The target is a DUF3718 domain-containing protein from Gammaproteobacteria.

Target sequence: MNIPKNRAARNLLLVAATCSLLMACNSSTQDEQLAWINDWDSFARYEQKMEMLNNCFKQANVRSMSEEMSAKQQRTFNSCELNSIVEIAEDEGIYLDAELLQANIIQL

Starting binder: MEDIKEDLKRMKKKFLKFVEKNLEEEEVEEAKNILKEFEEGKTNAEEAIKKLKEFVVKVKGKLPPKKRYNLSRLQFILIFLIEQYELEKSQ

Predicted structure:
């Protein structure tokens, strides 16, 4: 690990890391999560959702959107989709519970 | 072009299979007619996509949440392939 040579630059890095951890501890109400999930499932998200789906097909090594996936490919695709949705929601300030996701979007 | 056309054909089959398994005969016939009209050239891509969107909005509430999401995913992929097919055909 390349640690900055002077104390001021190192301390600035430590403060930035601490602030990031504190922001990542936020939570969202069930109502906020369900509202976001409903919006994510809307056609207003078409381009963003298609970009995510294309990426997850690629990660699962699936050549065609229409082909059947093996059990392993399906698990990889589902994990990719779940992780992508969680990341997108967090970028928008919504923190999704795993149980809520599994009940409403993805079966792992 | 041939890859997109084959993907569209397979995705149509998956979509209709889902509809047949989860919805009533009237809704199955509606979905079949939307896709048939597009394939026969009676509707263009824009018209077919509009009808698919209206169809899914109408029937989505009849499904449990996980099946709603599955239907939406199938619809989004199907619409994407319809657009790609029409785009490549027009080039």
């Amino acid at each position: 690990m390349n640690i900055p040579k002077n104390r001021a630059a190192r301390n600035l890095l430590l403060v930035a890391a601490t602030c990031s951890l504190l922001m990542a501890c936020n939570s969202s109400t069930q109502d906020e999560q369900l509202a976001w999930i409903n919006d994510w499932d809307s056609f207003a998200r078409y381009e963003q959702k298609m970009e995510m789906l294309n990426n997850c097909f690629k990660q699962a090594n699936v050549r065609s959107m229409s082909e059947e996936m093996s059990a392993k490919q399906q698990r990889t695709f589902n994990s990719c989709e779940l992780n992508s949705i969680v990341e997108i929601a967090e970028d928008e300030g919504i923190y999704l519970d795993a149980e809520l996701l599994q009940a409403n979007i993805i079966q792992l | 072009m041939e890859d997109i056309k084959e993907d569209l054909k397979r995705m149509k089959k998956k979509f209709l299979k889902f509809v047949e398994k989860n919805l009533e005969e009237e809704e199955v016939e509606e979905a079949k007619n939307i896709l048939k009209e597009f394939e026969e050239g009676k509707t263009n891509a824009e018209e077919a996509i509009k009808k698919l969107k209206e169809f899914v909005v109408k029937v989505k509430g009849k499904l449990p949440p996980k099946k709603r999401y599955n239907l939406s995913r199938l619809q989004f992929i199907l619409i994407f392939l319809i657009e790609q097919y029409e785009l490549e055909k027009s080039q």

Every structure and binding outcome we discuss is computed, not measured.

## K66Q and F80V

We begin with two edits in the binder's fourth helix. K66 rests against target A103 and hydrogen bonds to the backbone of target Q102. F80 lies against target M50 and M65 and makes a backbone hydrogen bond with target Y46.

The pair is predicted to be very damaging, so the starting binder remains our parent sequence. No reliable binding arrangement emerges. Valine may be too small to reach the methionines, but either edit could be responsible.

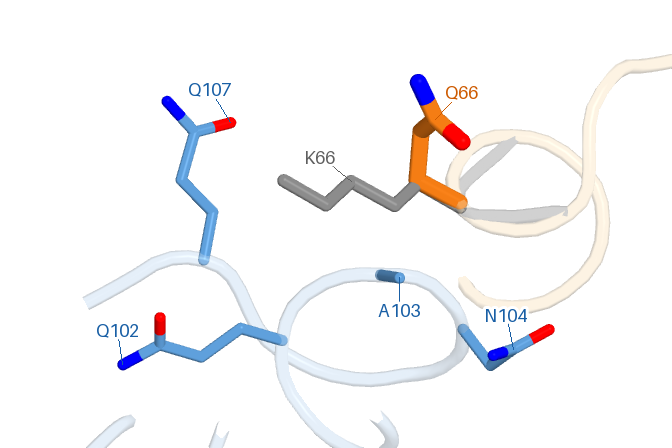
K66Q is overlaid on the parent's pose, with the old side chain gray, the new one orange, and target Q102, A103, N104 and Q107 blue. These views use one predicted model apiece and draw its polar contacts as dashes; only those that persist from model to model count as bonds in the text.

## R68K and L81A

On the same helix, R68 only grazes target D41, and L81 has no consistent target partner.

This candidate is a large predicted loss, with no convincing placement on the target, and is dropped. The contacts don't explain why.

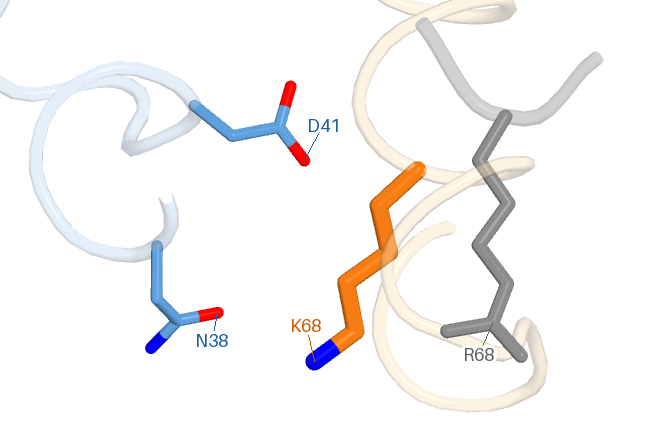
R68K appears beside target N38 and D41.

## K14R and L81Y

Now L81 becomes tyrosine. In helix 1, K14, which hydrogen bonds to the backbone of target S66 and E67, becomes arginine.

We get a predicted gain, and both edits enter the parent sequence. Y81 hydrogen bonds to target S64 and leans on target M65, while R14 bonds to the backbone of target M65 and S66. Binder E83 loses its bond to target Y46. Together, the edits probably hold this target loop more fully.

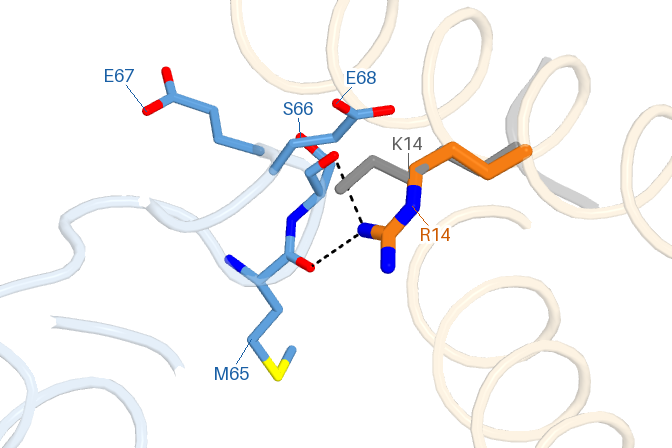
K14R is shown with target M65, S66, E67 and E68.

## Y69R and F76L

In helix 4, Y69 hydrogen bonds to target W40 and E81 and touches target I105. F76 sits among target F43, Y46 and K49.

Replacing both is predicted to be damaging, and the parent stands. L76 keeps the same neighbors, but R69 makes only a backbone-to-backbone bond with target I106. Losing the tyrosine's contacts is a plausible cause, though neither edit is isolated.

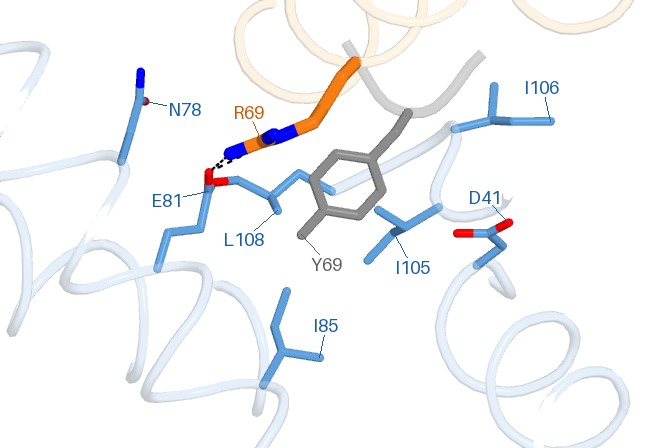
Y69R is drawn with target residues including E81, I105 and I106.

## F76H

Here F76 alone changes, placing histidine among target F43, Y46 and K49.

The edit is predicted to be advantageous and carries forward. H76 retains all three neighbors and adds a hydrogen bond to target K49, which binder Y69 now touches too. Histidine likely suits this mixed patch by offering a ring to the aromatics and a nitrogen to the lysine.

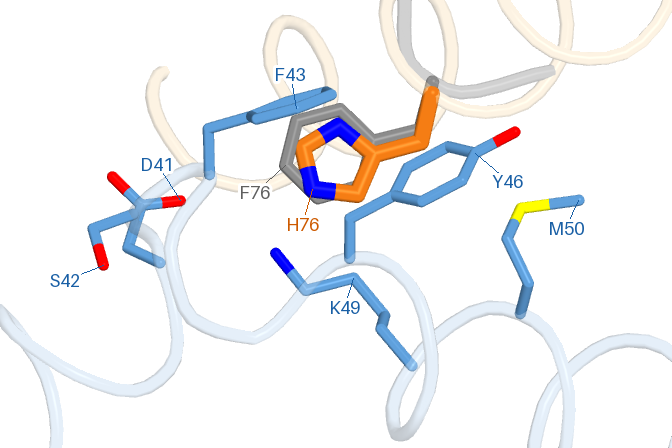
F76H sits among target residues including F43, Y46 and K49.

## I77M

Next door, binder I77 nestles against the hydrophobic target residues M50, L53 and F57.

Methionine brings a large predicted loss and is discarded. It keeps target L53 and F57 but trades M50 for M65, and binder Y69 leaves target K49. Hydrophobicity alone seems insufficient: compact, branched isoleucine may fit better than a long, flexible chain.

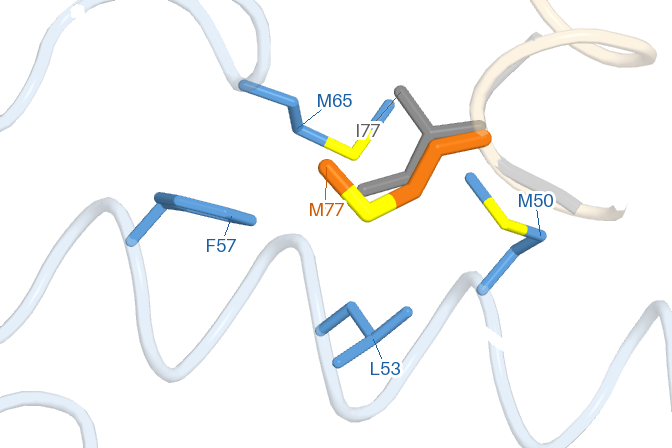
I77M faces target M50, L53, F57 and M65.

## R10A and F80Y

R10, in helix 1, hydrogen bonds to target S66. F80 still touches target M50 and M65 and has its backbone bond with target Y46.

The result is a predicted gain and a new parent sequence. A10 tucks against target M65 and S66, while Y80 keeps target Y46 and M50 but releases M65. Binder D7 and M11 shift from target S66 to M65. Perhaps helix 1 settles better against the loop, but the credit belongs to the pair.

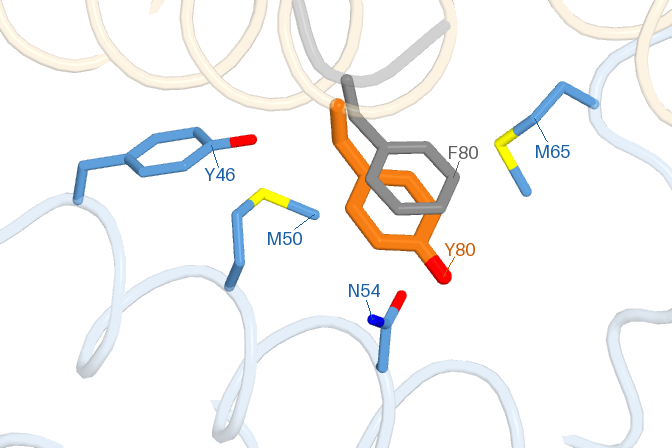
F80Y appears with target Y46, M50, N54 and M65.

## K53E

This edit reverses a charge in helix 3, where K53 lies against target F43.

It is predicted to be damaging, so lysine stays. E53 still touches target F43, leaving the contacts uninformative. One possibility is repulsion from the nearby target D41.

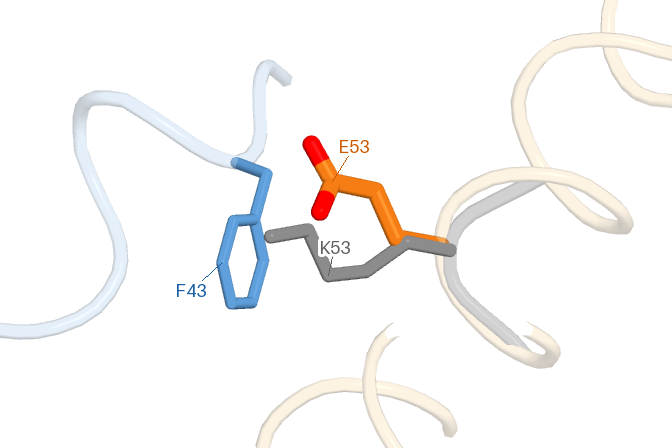
K53E is shown beside target F43.

## K53E and K66S

The same reversal beside target F43 now comes with a shortening of binder K66, which rests on target A103.

The predicted loss is large, and neither edit is kept. E53 holds its contact, but S66 merely brushes target A103, N104 and I105. Since this fares worse than K53E alone, serine probably adds a cost through its shorter reach.

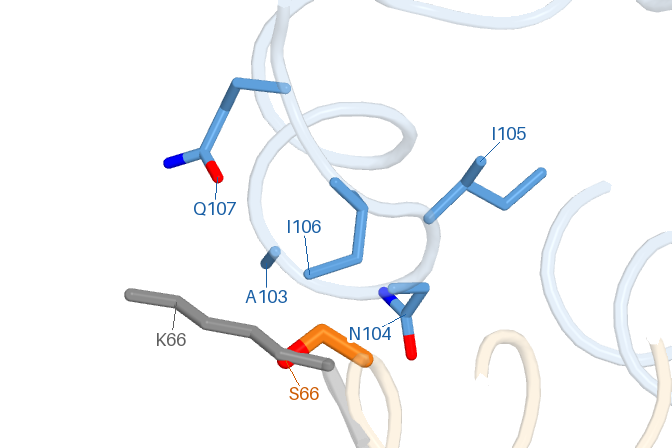
K66S is drawn with target A103 through Q107.

## Y69N

Back in helix 4, Y69 hydrogen bonds to target E81 and presses against both it and target I105.

Asparagine is predicted to be strongly damaging, so the parent is unchanged. N69 keeps only target I105. Elsewhere, binder H76 loses its bond to target K49, and binder A10 and I77 lose target M65 and M50, respectively. The long aromatic side chain may help position the whole binder.

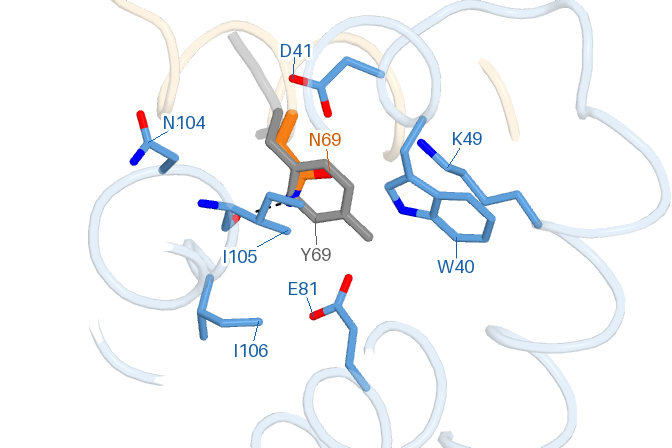
Y69N appears with target residues including W40, K49, E81 and I105.

## A10N and K66S

Binder A10 sits against target M65 and S66, and binder K66 against target A103.

Changing both gives a predicted loss, and we retain the parent. Binder S66 makes a backbone-to-backbone bond with target A103. N10 only skims target S66, while binder D7 and M11 slip back from target M65 to S66. Asparagine may crowd the loop, though the serine could also contribute.

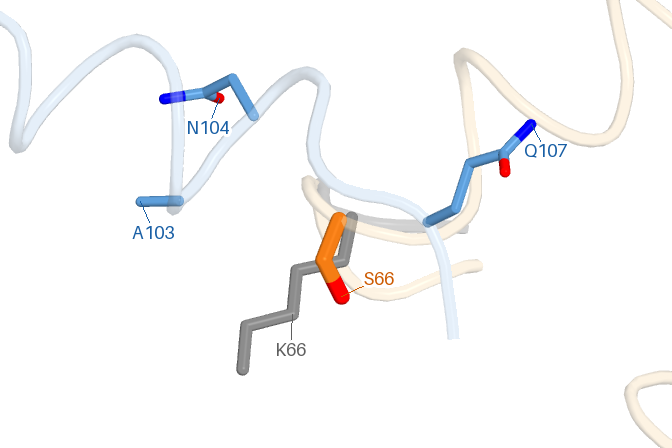
K66S lies beside target A103, N104 and Q107.

## D7Q and M11L

Both of these helix 1 residues touch target M65. D7 also hydrogen bonds to that residue's backbone and to target S64.

This candidate is set aside with a large predicted loss. Q7 keeps the bond to target S64, but both new side chains move to target S66, and binder A10 loses the loop altogether. The pair appears to unseat helix 1.

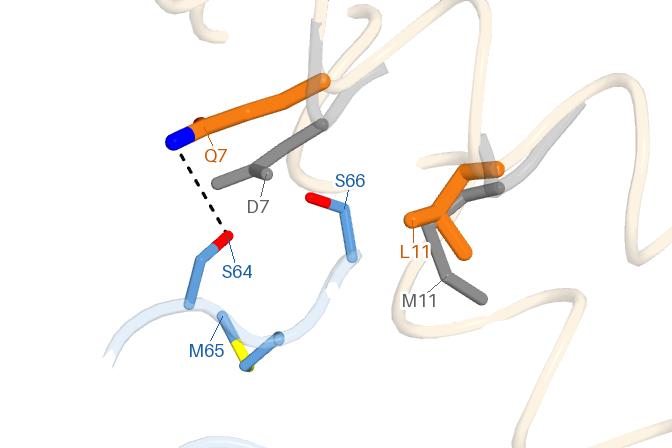
D7Q and M11L are shown with target S64, M65 and S66.

## K53E and R73N

K53 touches target F43. R73, in helix 4, forms a salt bridge with target E81 and lies along target L53 and L108.

Together the edits are predicted to be damaging and are not adopted. E53 keeps its neighbor, and N73 hydrogen bonds to target K49 and E81. Given its earlier result, K53E could account for the loss.

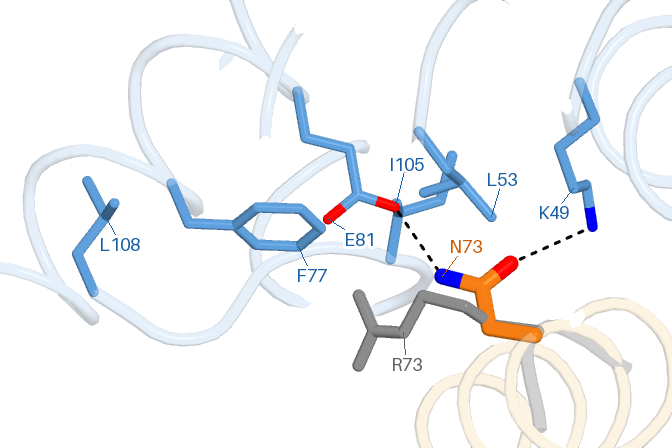
R73N is drawn with target residues including K49, L53, E81 and L108.

## R73N

Now we see R73N by itself, replacing the arginine that contacts target L53, E81 and L108.

It is predicted to be tolerated, with essentially no change, and the parent keeps arginine. N73 touches target L53 and bonds to target K49 and E81, while binder S72 replaces H76 in bonding to that lysine. These bonds may offset the missing salt bridge, which points to K53E as the previous candidate's liability.

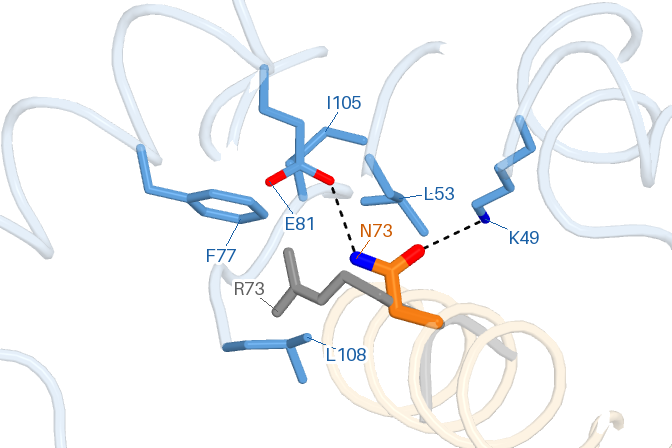
R73N appears among target residues including K49, L53, F77 and E81.

## S72Q and I77H

In helix 4, S72 touches and hydrogen bonds to target D41, while I77 meets target M50, L53 and F57.

A large predicted loss leaves the parent in place, and there is no dependable complex to inspect. Histidine may be too polar for the hydrophobic patch, glutamine may be too bulky, or both.

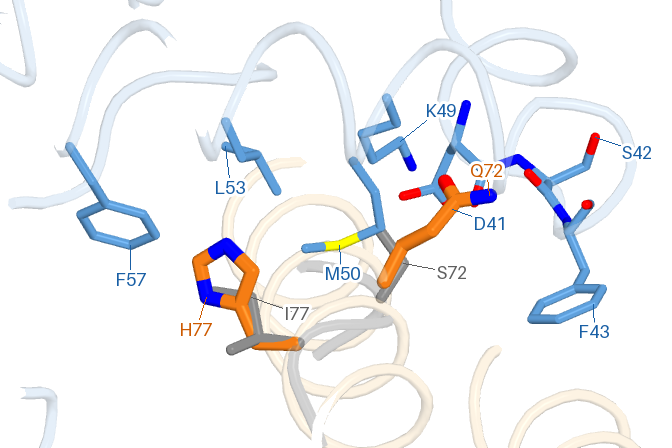
S72Q and I77H are overlaid on the parent's pose near target residues including D41, M50, L53 and F57.

## K66S and E83R

Far apart along helix 4, K66 contacts target A103, and E83 touches and hydrogen bonds to target Y46.

This combination is predicted to be damaging and is not retained. Binder S66 scarcely reaches target A103 and N104, and R83 only grazes target F43, Y46 and E47. Looser contact at either site could explain it.

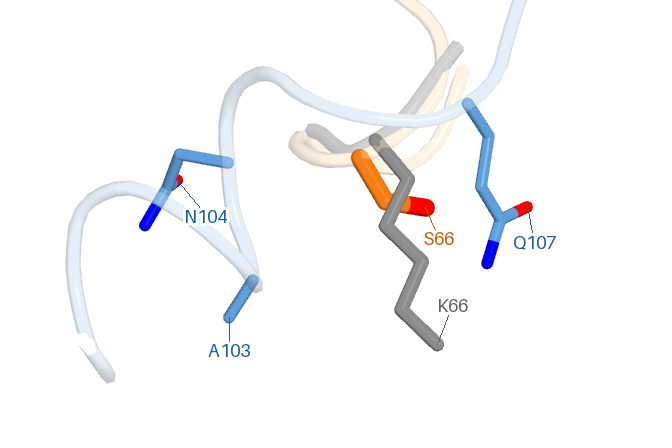
K66S is shown with target A103, N104 and Q107.

## What the target wants

The best design carries R10A, K14R, F76H, F80Y and L81Y. It has a confidently modelled interface and is a large predicted gain over the start.

Final binder: MEDIKEDLKAMKKRFLKFVEKNLEEEEVEEAKNILKEFEEGKTNAEEAIKKLKEFVVKVKGKLPPKKRYNLSRLQHILIYYIEQYELEKSQ

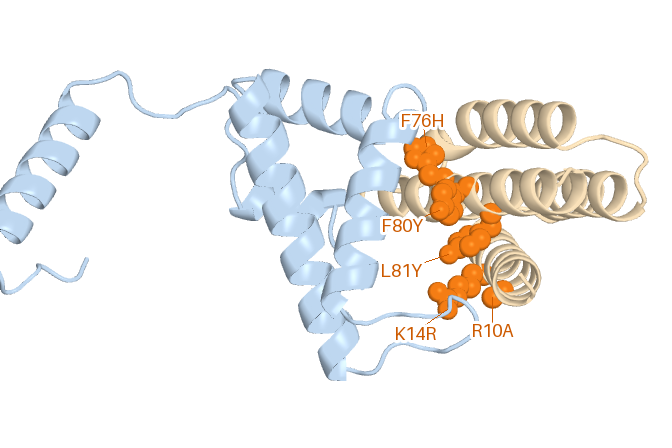
The final complex shows the target in pale blue and the binder in pale orange, with edited side chains as orange spheres.

The predictions favor an interface built around binder helix 4. They prefer tyrosine at 69 for target E81 and I105, a hydrogen-bonding ring at 76 for target F43, Y46 and K49, and branched, hydrophobic isoleucine at 77. Position 73 accepts arginine or asparagine, both of which reach target E81.

Around the target's S64 to E67 loop, they favor binder D7 and M11, a small residue at 10, arginine at 14 and tyrosine at 81, with another tyrosine at 80 against target M50. Remember that this evidence comes from paired edits, as does the case for keeping binder K66, S72 and E83.

The clearest things to avoid in the binder, by these predictions, are a negative charge at 53, a short polar residue at 69 and flexible methionine at 77.